Side-chain replacements in a minibinder against a Limosilactobacillus reuteri response regulator

The target is a two-component response regulator from Limosilactobacillus reuteri, possibly a single domain of it: MYNVLVADDHAIVRSGISYLVDLQPNFTVVDGTASGTDTYIRVEQGGIDILIMDLSMPPGENGLITTRRIHDKFPKVKIIILSMHEEQEYINKAMAQCLIF

The starting design is a 79-residue minibinder: QKTIKIYIYFILDDEDDEAALQLVLNILKNLAKGDSDIEVEVEIYYRDKNGKLRLRRKIKFTISADGKEVRRFEFVPPQ

Here is the predicted structure of the unmutated complex.
């Protein structure tokens, strides 16, 4: 059983993803967050196996910064970044910067 | 008929990427039960011994609007 945290600042998207995850065998959504800061706090509390993360979560820290912090401190948490926009060059550059942070 | 493009980036330090990939694929199949084909590009990264994120796999899926047809291309970068 994989415990899933869904992080997206759009409540409808967050609820929709959570519904679809809960339909899958061996996966359950245990919480949802709407900012990078709240996401880090929730992961720090423990019990999260998979984080589904939207990179565009204002206000607070950029989702890529949050991704780096979680990966550094909680490397066993699997991070899935979902983007519906064509931001690939930005994301590729930010993934390289994630190592430098 | 429109094609929706989705970009997914995984950061996985172990080789247990198939479960996460299957979860995302199943979510997208349910979203595709509409009017549009979905093209998905998935990039899977790992952290090497120097702490640098490296591309392990790049996979492209096409999910048909009419339900359950999934075409998969896999690209593995040279090491």
């Amino acid at each position: 059983m994989y415990n899933v945290l869904v992080a997206d600042d759009h409540a409808i998207v967050r609820s929709g993803i959570s519904y679809l995850v809960d339909l899958q065998p061996n996966f359950t959504v245990v919480d949802g967050t709407a900012s990078g800061t709240d996401t880090y706090i929730r992961v720090e509390q423990g019990g999260i196996d998979i984080l589904i993360m939207d990179l565009s979560m204002p206000p607070g820290e950029n989702g890529l910064i949050t991704t780096r912090r979680i990966h550094d401190k909680f490397p066993k948490v699997k991070i899935i970044i979902l983007s519906m926009h064509e931001e690939q060059e930005y994301i590729n550059k930010a993934m390289a910067q994630c190592l430098i942070f | 008929q429109k094609t929706i493009k989705i970009y997914i980036y995984f950061i996985l330090d172990d080789e247990d990427d198939e479960a996460a990939l299957q979860l995302v694929l199943n979510i997208l199949k349910n979203l595709a039960k509409g009017d549009s084909d979905i093209e998905v590009e998935v990039e899977i990264y790992y952290r090497d011994k120097n702490g640098k994120l490296r591309l392990r796999r790049k996979i492209k899926f096409t999910i048909s609007a009419d339900g359950k047809e999934v075409r998969r291309f896999e690209f593995v970068p040279p090491q």

All structures and binding effects here are computed rather than measured, and may be mistaken.

The site combines a target strand with its neighbouring helices. The binder's first strand pairs with target Ile79, Ile81 and Ser83 through backbone hydrogen bonds, while its helix covers a largely nonpolar patch that includes target Leu20, Val21, Phe27 and Ile80. Target Asp72 and Lys78 form salt bridges with the binder. Each mutant is made from, and compared with, the best design so far.

Y7P, in the binder's first strand, seems not to matter for predicted binding and is not kept. Tyr7 makes a backbone hydrogen bond with target Ser83 and rests against Gln88. Proline, which has no amide hydrogen, retains only the Gln88 contact, at no evident cost.

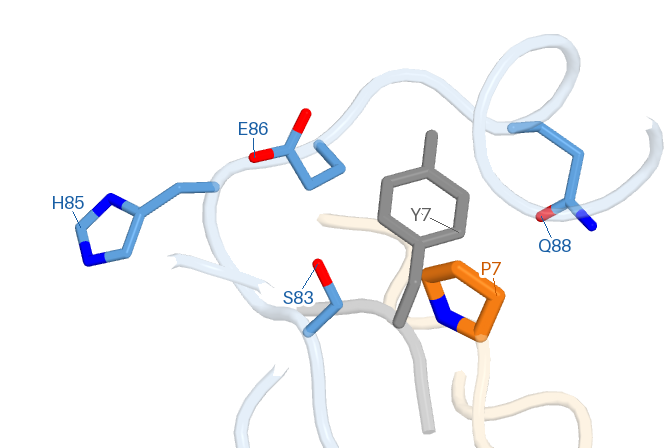
Y7P near target Ser83 and Gln88, with the old side chain in gray, the new one in orange and target residues in blue. Here and below, any dashes link polar atoms that lie close in one sampled model; the text counts only contacts that most of the models share.

For I6V, one position earlier, the computed verdict is an equivalent binder, so Ile6 stays. Both branched side chains touch target Met84, suggesting that the extra carbon adds little. Elsewhere, binder Arg47 gains a hydrogen bond to target His71, and binder Ala19 leaves target Tyr2.

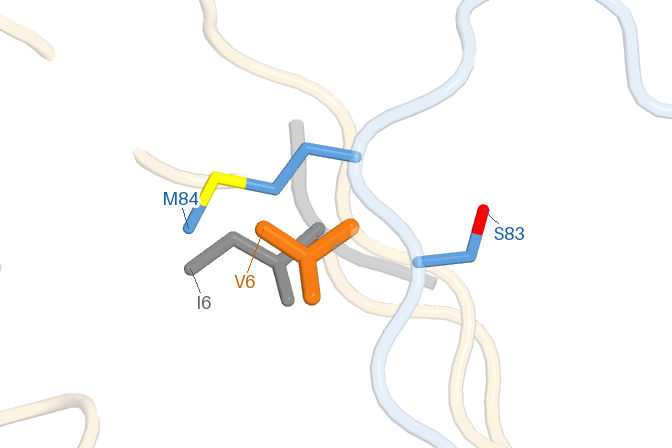
I6V beside target Ser83 and Met84.

When I8V is applied, binding is expected to strengthen, and the replacement is carried forward. This first-strand position lies against target Leu82 before and after. Valine favors strands and may fit more easily, but the contacts do not explain the gain.

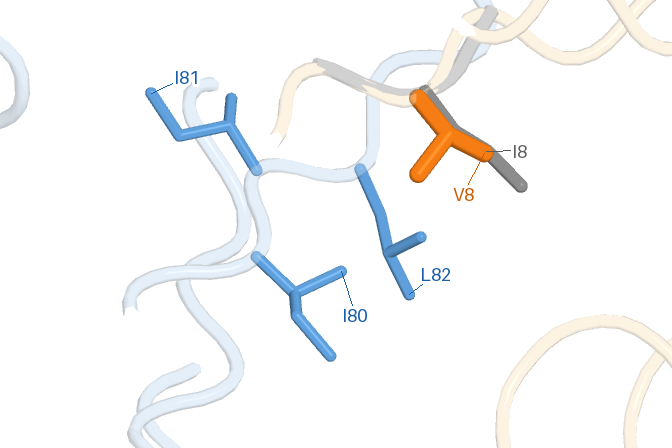
I8V with target Ile80, Ile81 and Leu82.

The L23F mutant, altered in the binder's helix, is predicted to associate less readily than the best design so far. Leucine touches target Val21, Gln24 and Phe27; phenylalanine gives up Gln24 and reaches Ile52 and Ile80. Binder Tyr9 gains a hydrogen bond to target Gln88 but leaves Met95, and binder Asn26 loses its packing against target Gln24. The ring may be too bulky to sit without shifting its neighbours.

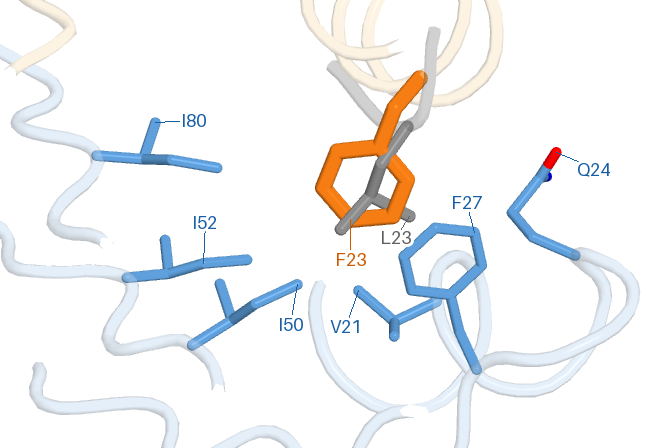
L23F among target Val21, Gln24, Phe27, Ile52 and Ile80.

The D14Y mutant shows poorer modelled binding. Asp14, in the loop after the binder's first strand, forms a salt bridge with target Lys78, whereas tyrosine finds no lasting partner. Losing the charge pair is the likely cause, although binder Arg47 also stops packing against target His71.

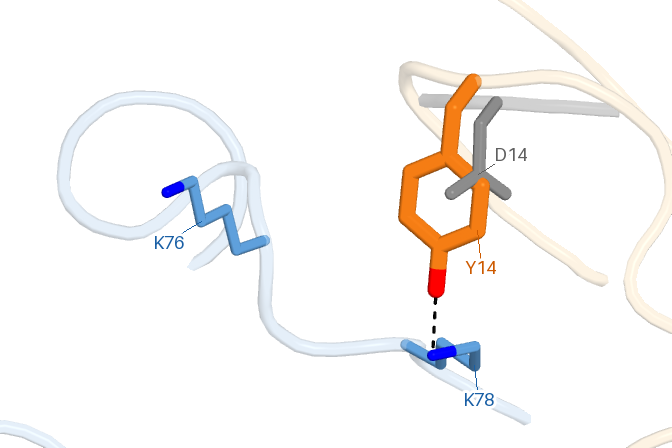
D14Y near target Lys76 and Lys78.

Together, F10M and E41N are predicted to make the binder far more potent at binding, and both are kept. In the first strand, Phe10 sits against target Ile80, while methionine only grazes Ile79 and Ile80. In the second, Glu41 hydrogen-bonds to target Gln88, while asparagine has no stable contact. These sparser contacts do not account for the gain, and neither replacement can be credited alone.

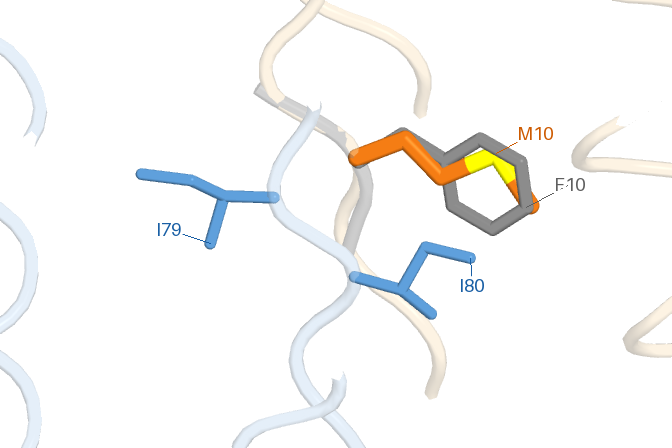
F10M beside target Ile79 and Ile80.

L23W seems to hurt predicted binding severely. Like phenylalanine, tryptophan keeps target Val21 and Phe27 and trades Gln24 for Ile52 and Ile80. Binder Ile27 picks up target Gln24, but binder Asn26 loses its hydrogen bond and packing there, and binder Ala19 leaves target Tyr2. The large ring probably disturbs the seating of the helix.

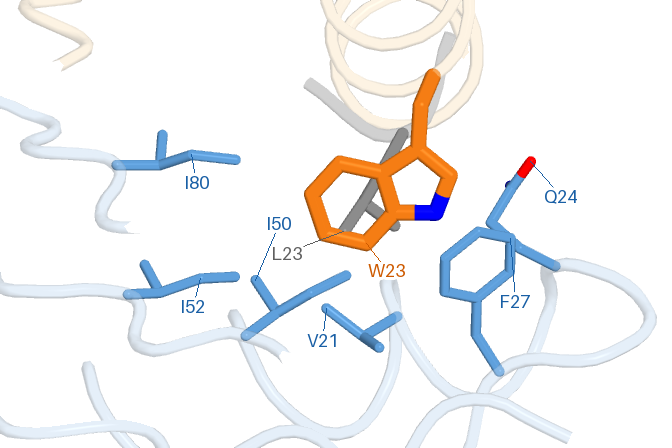
L23W among target Val21, Gln24, Phe27, Ile52 and Ile80.

For D16E with N30W, the computed verdict is an impaired binder. Loop residue Asp16 only brushes target Lys78, whereas glutamate forms a salt bridge with it and a hydrogen bond to target Tyr2. In the helix, Trp30 keeps asparagine's contact with target Leu20 and adds target Leu23. However, binder Arg47 exchanges its salt bridge to target Asp72 for contacts with Pro75 and the His71 backbone, and binder Ala19 leaves target Tyr2. Those losses may outweigh the local gains.

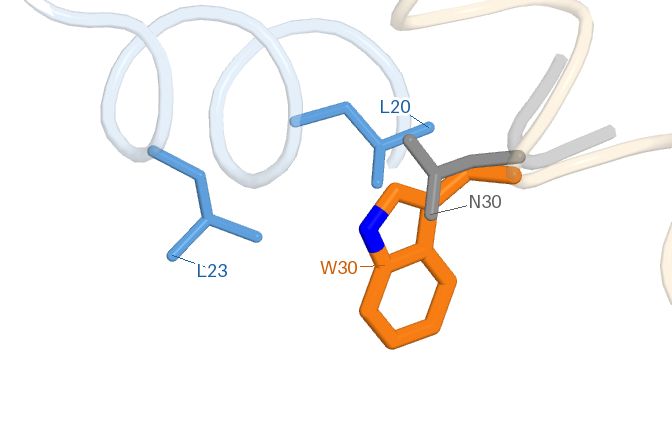
N30W beside target Leu20 and Leu23.

When L31I and R47I are applied, binding is expected to weaken. Helix position 31 touches target Leu20 either way. In the second strand, Ile47 still meets target His71 but lacks arginine's hydrogen bond to it and the salt bridge to target Asp72. That polar loss is a plausible cause, though the replacements are not tested separately.

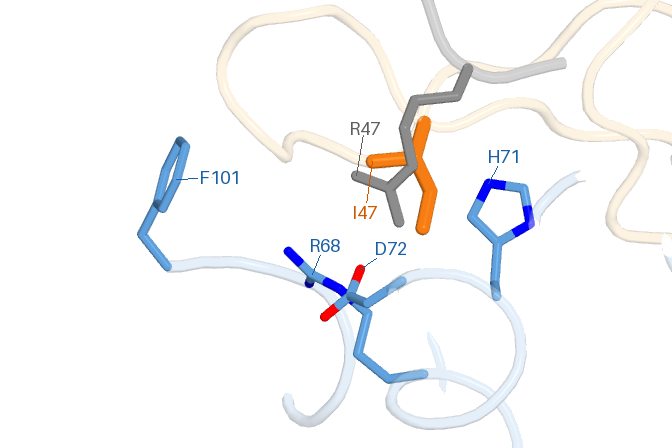
R47I near target Arg68, His71 and Asp72.

The D35V mutant is predicted to associate more readily than the best design so far, and takes its place. Neither side chain at this binder loop position holds a contact with the target. Binder Tyr9 gains packing against target Gln88 and binder Asn30 loosens from target Leu20, so the benefit is presumably indirect.

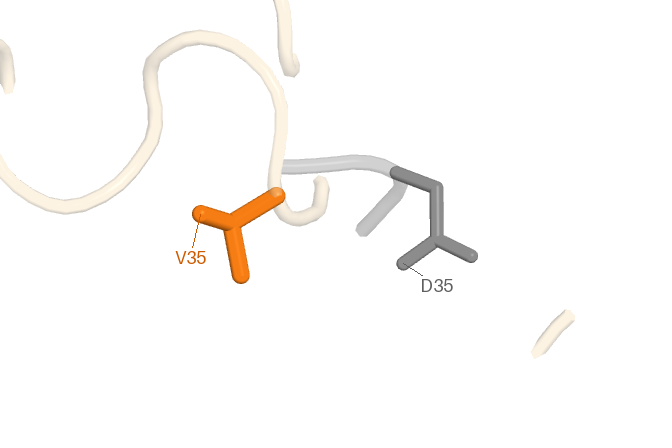
D35V, with the old binder laid onto the new pose and no target residue close enough to draw.

The mutant combining D13K and L23F shows much poorer modelled binding. Loop residue Asp13 rests on target Pro75, while lysine makes no consistent contact. Binder Leu23 now lies against target Val21, Phe27 and Ile50; phenylalanine swaps Ile50 for Gln24, Ile52 and Ile80. Binder Tyr9, Ile11 and Leu12 also lose some packing, suggesting that the disturbance reaches the paired strand.

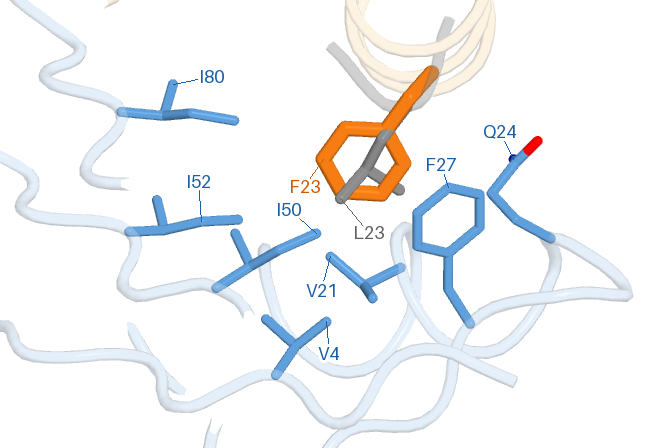
L23F with target Val21, Phe27, Ile50, Ile52 and Ile80.

I27L with N30D, both in the helix, is predicted to make the binder less potent at binding. Ile27 spans target Leu20 and Val21, but leucine reaches only Leu20. Asn30 skims target Leu20, Leu23 and Gln24, and aspartate just the leucines. Thinner packing or a charge beside nonpolar residues could be responsible.

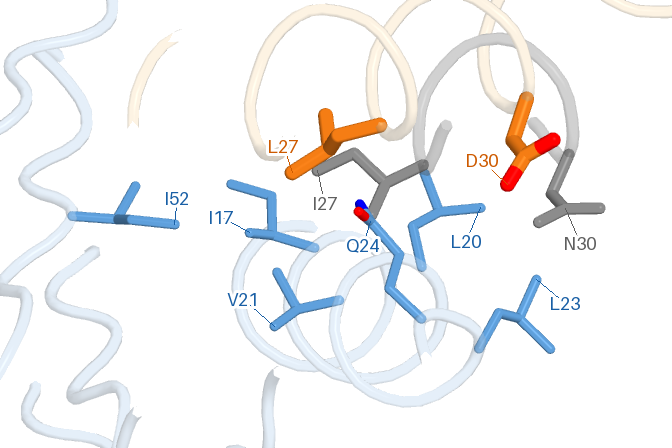
I27L and N30D near target Leu20, Val21, Leu23 and Gln24.

Y7N with N26G seems to leave predicted binding about the same, and neither is kept. Asn7 preserves the backbone hydrogen bond to target Ser83 without tyrosine's packing against Met84, His85 and Glu86. In the helix, Gly26 loses asparagine's packing against target Gln24 but hydrogen-bonds to it through the backbone. Binder Tyr9 leaves target Glu87 and Gln88, perhaps offset by new contacts elsewhere with target Phe27, Met95 and Leu99.

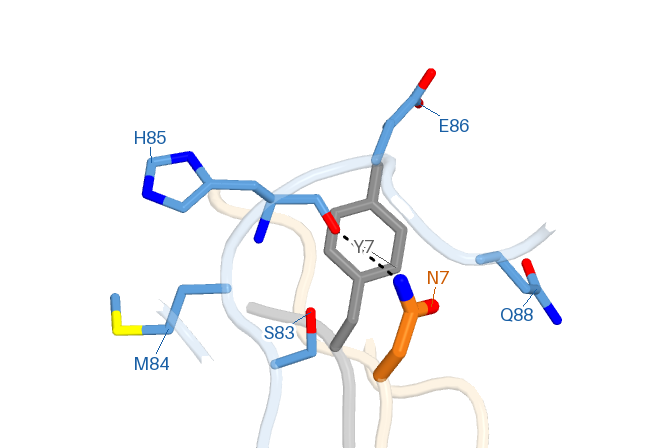
Y7N beside target Ser83, Met84, His85 and Glu86.

For I6L with L23F, the computed verdict is a greatly impaired binder. Ile6 scarcely reaches target Ser83, whereas leucine settles against Met84. Phe23 again exchanges target Ile50 for Ile52 and Ile80. Binder Asp13, Asp16 and Ala19 lose their respective contacts with target Pro75, Lys78 and Tyr2, consistent with a displaced loop and helix.

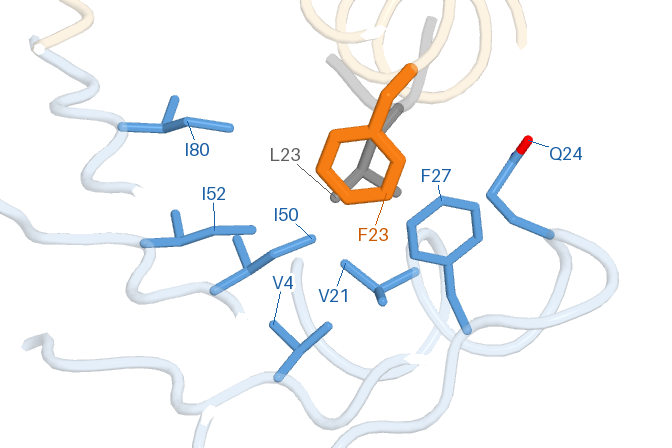
L23F surrounded by target Val4, Val21, Phe27, Ile50, Ile52 and Ile80.

When L23F alone is applied to the best design so far, binding is expected to weaken sharply. The ring leaves target Ile50 for Gln24, Ile52 and Ile80, while binder Tyr9, Asp13 and Asp16 lose contacts with target Gln88, Pro75 and Lys78, respectively. This replacement is therefore enough to produce a large predicted loss without D13K or I6L.

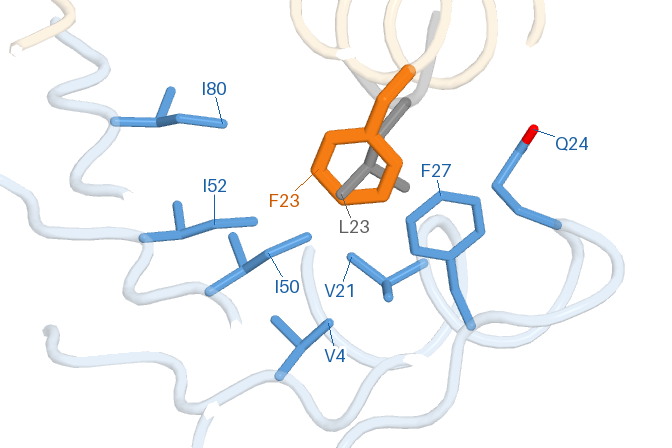
L23F amid target Val21, Gln24, Phe27, Ile50, Ile52 and Ile80.

The mutant carrying A20V and L23F is predicted to associate less readily than the best design so far. In the helix, Ala20 touches target Ile80, and valine adds Lys78. Phe23 packs as in the previous mutant and adds a backbone hydrogen bond to target Gln24, while binder Asp13, Asp16 and Ala19 lose contacts. The setback is smaller than with L23F alone, so valine may partly compensate.

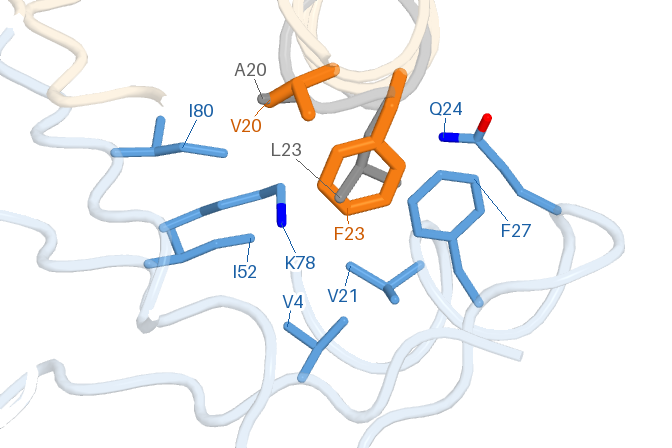
L23F and A20V with target Val21, Gln24, Phe27, Lys78 and Ile80.

The best design overall carries I8V, F10M, E41N and D35V, and is predicted to bind far better than the start, with a confidently modelled interface: QKTIKIYVYMILDDEDDEAALQLVLNILKNLAKGVSDIEVNVEIYYRDKNGKLRLRRKIKFTISADGKEVRRFEFVPPQ

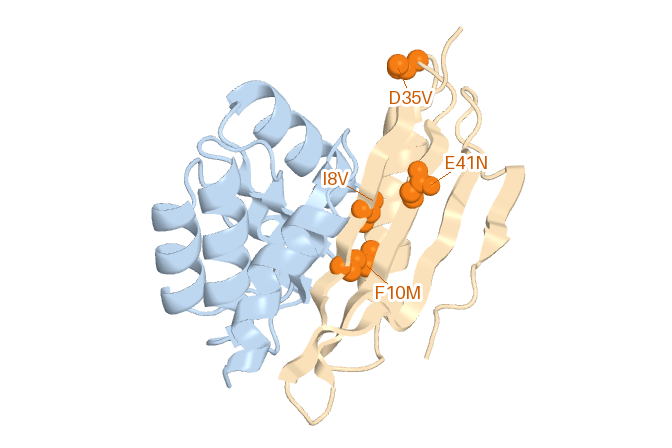
The final complex, with the target in pale blue, the binder in pale orange and side chains that differ from the start as orange spheres.

The predictions favor a binder whose positions 7, 9 and 11 pair through the backbone with target Ser83, Ile81 and Ile79, with a compact valine at 8 against target Leu82. Position 7 tolerates varied side chains, even proline, and position 6 accepts valine. Along the binder's helix they favor aliphatic residues: Leu23 against target Val21, Phe27 and Ile50 and, less certainly, Ile27 against target Leu20 and Val21. Complementary charges also appear useful, with binder Asp14 facing target Lys78 and probably binder Arg47 facing target Asp72. Binder Met10 with Asn41, and Val35, are favored despite little direct contact. The predictions argue against giving up the salt bridges and, most consistently, against a large aromatic ring at binder position 23, even though it touches more of the target.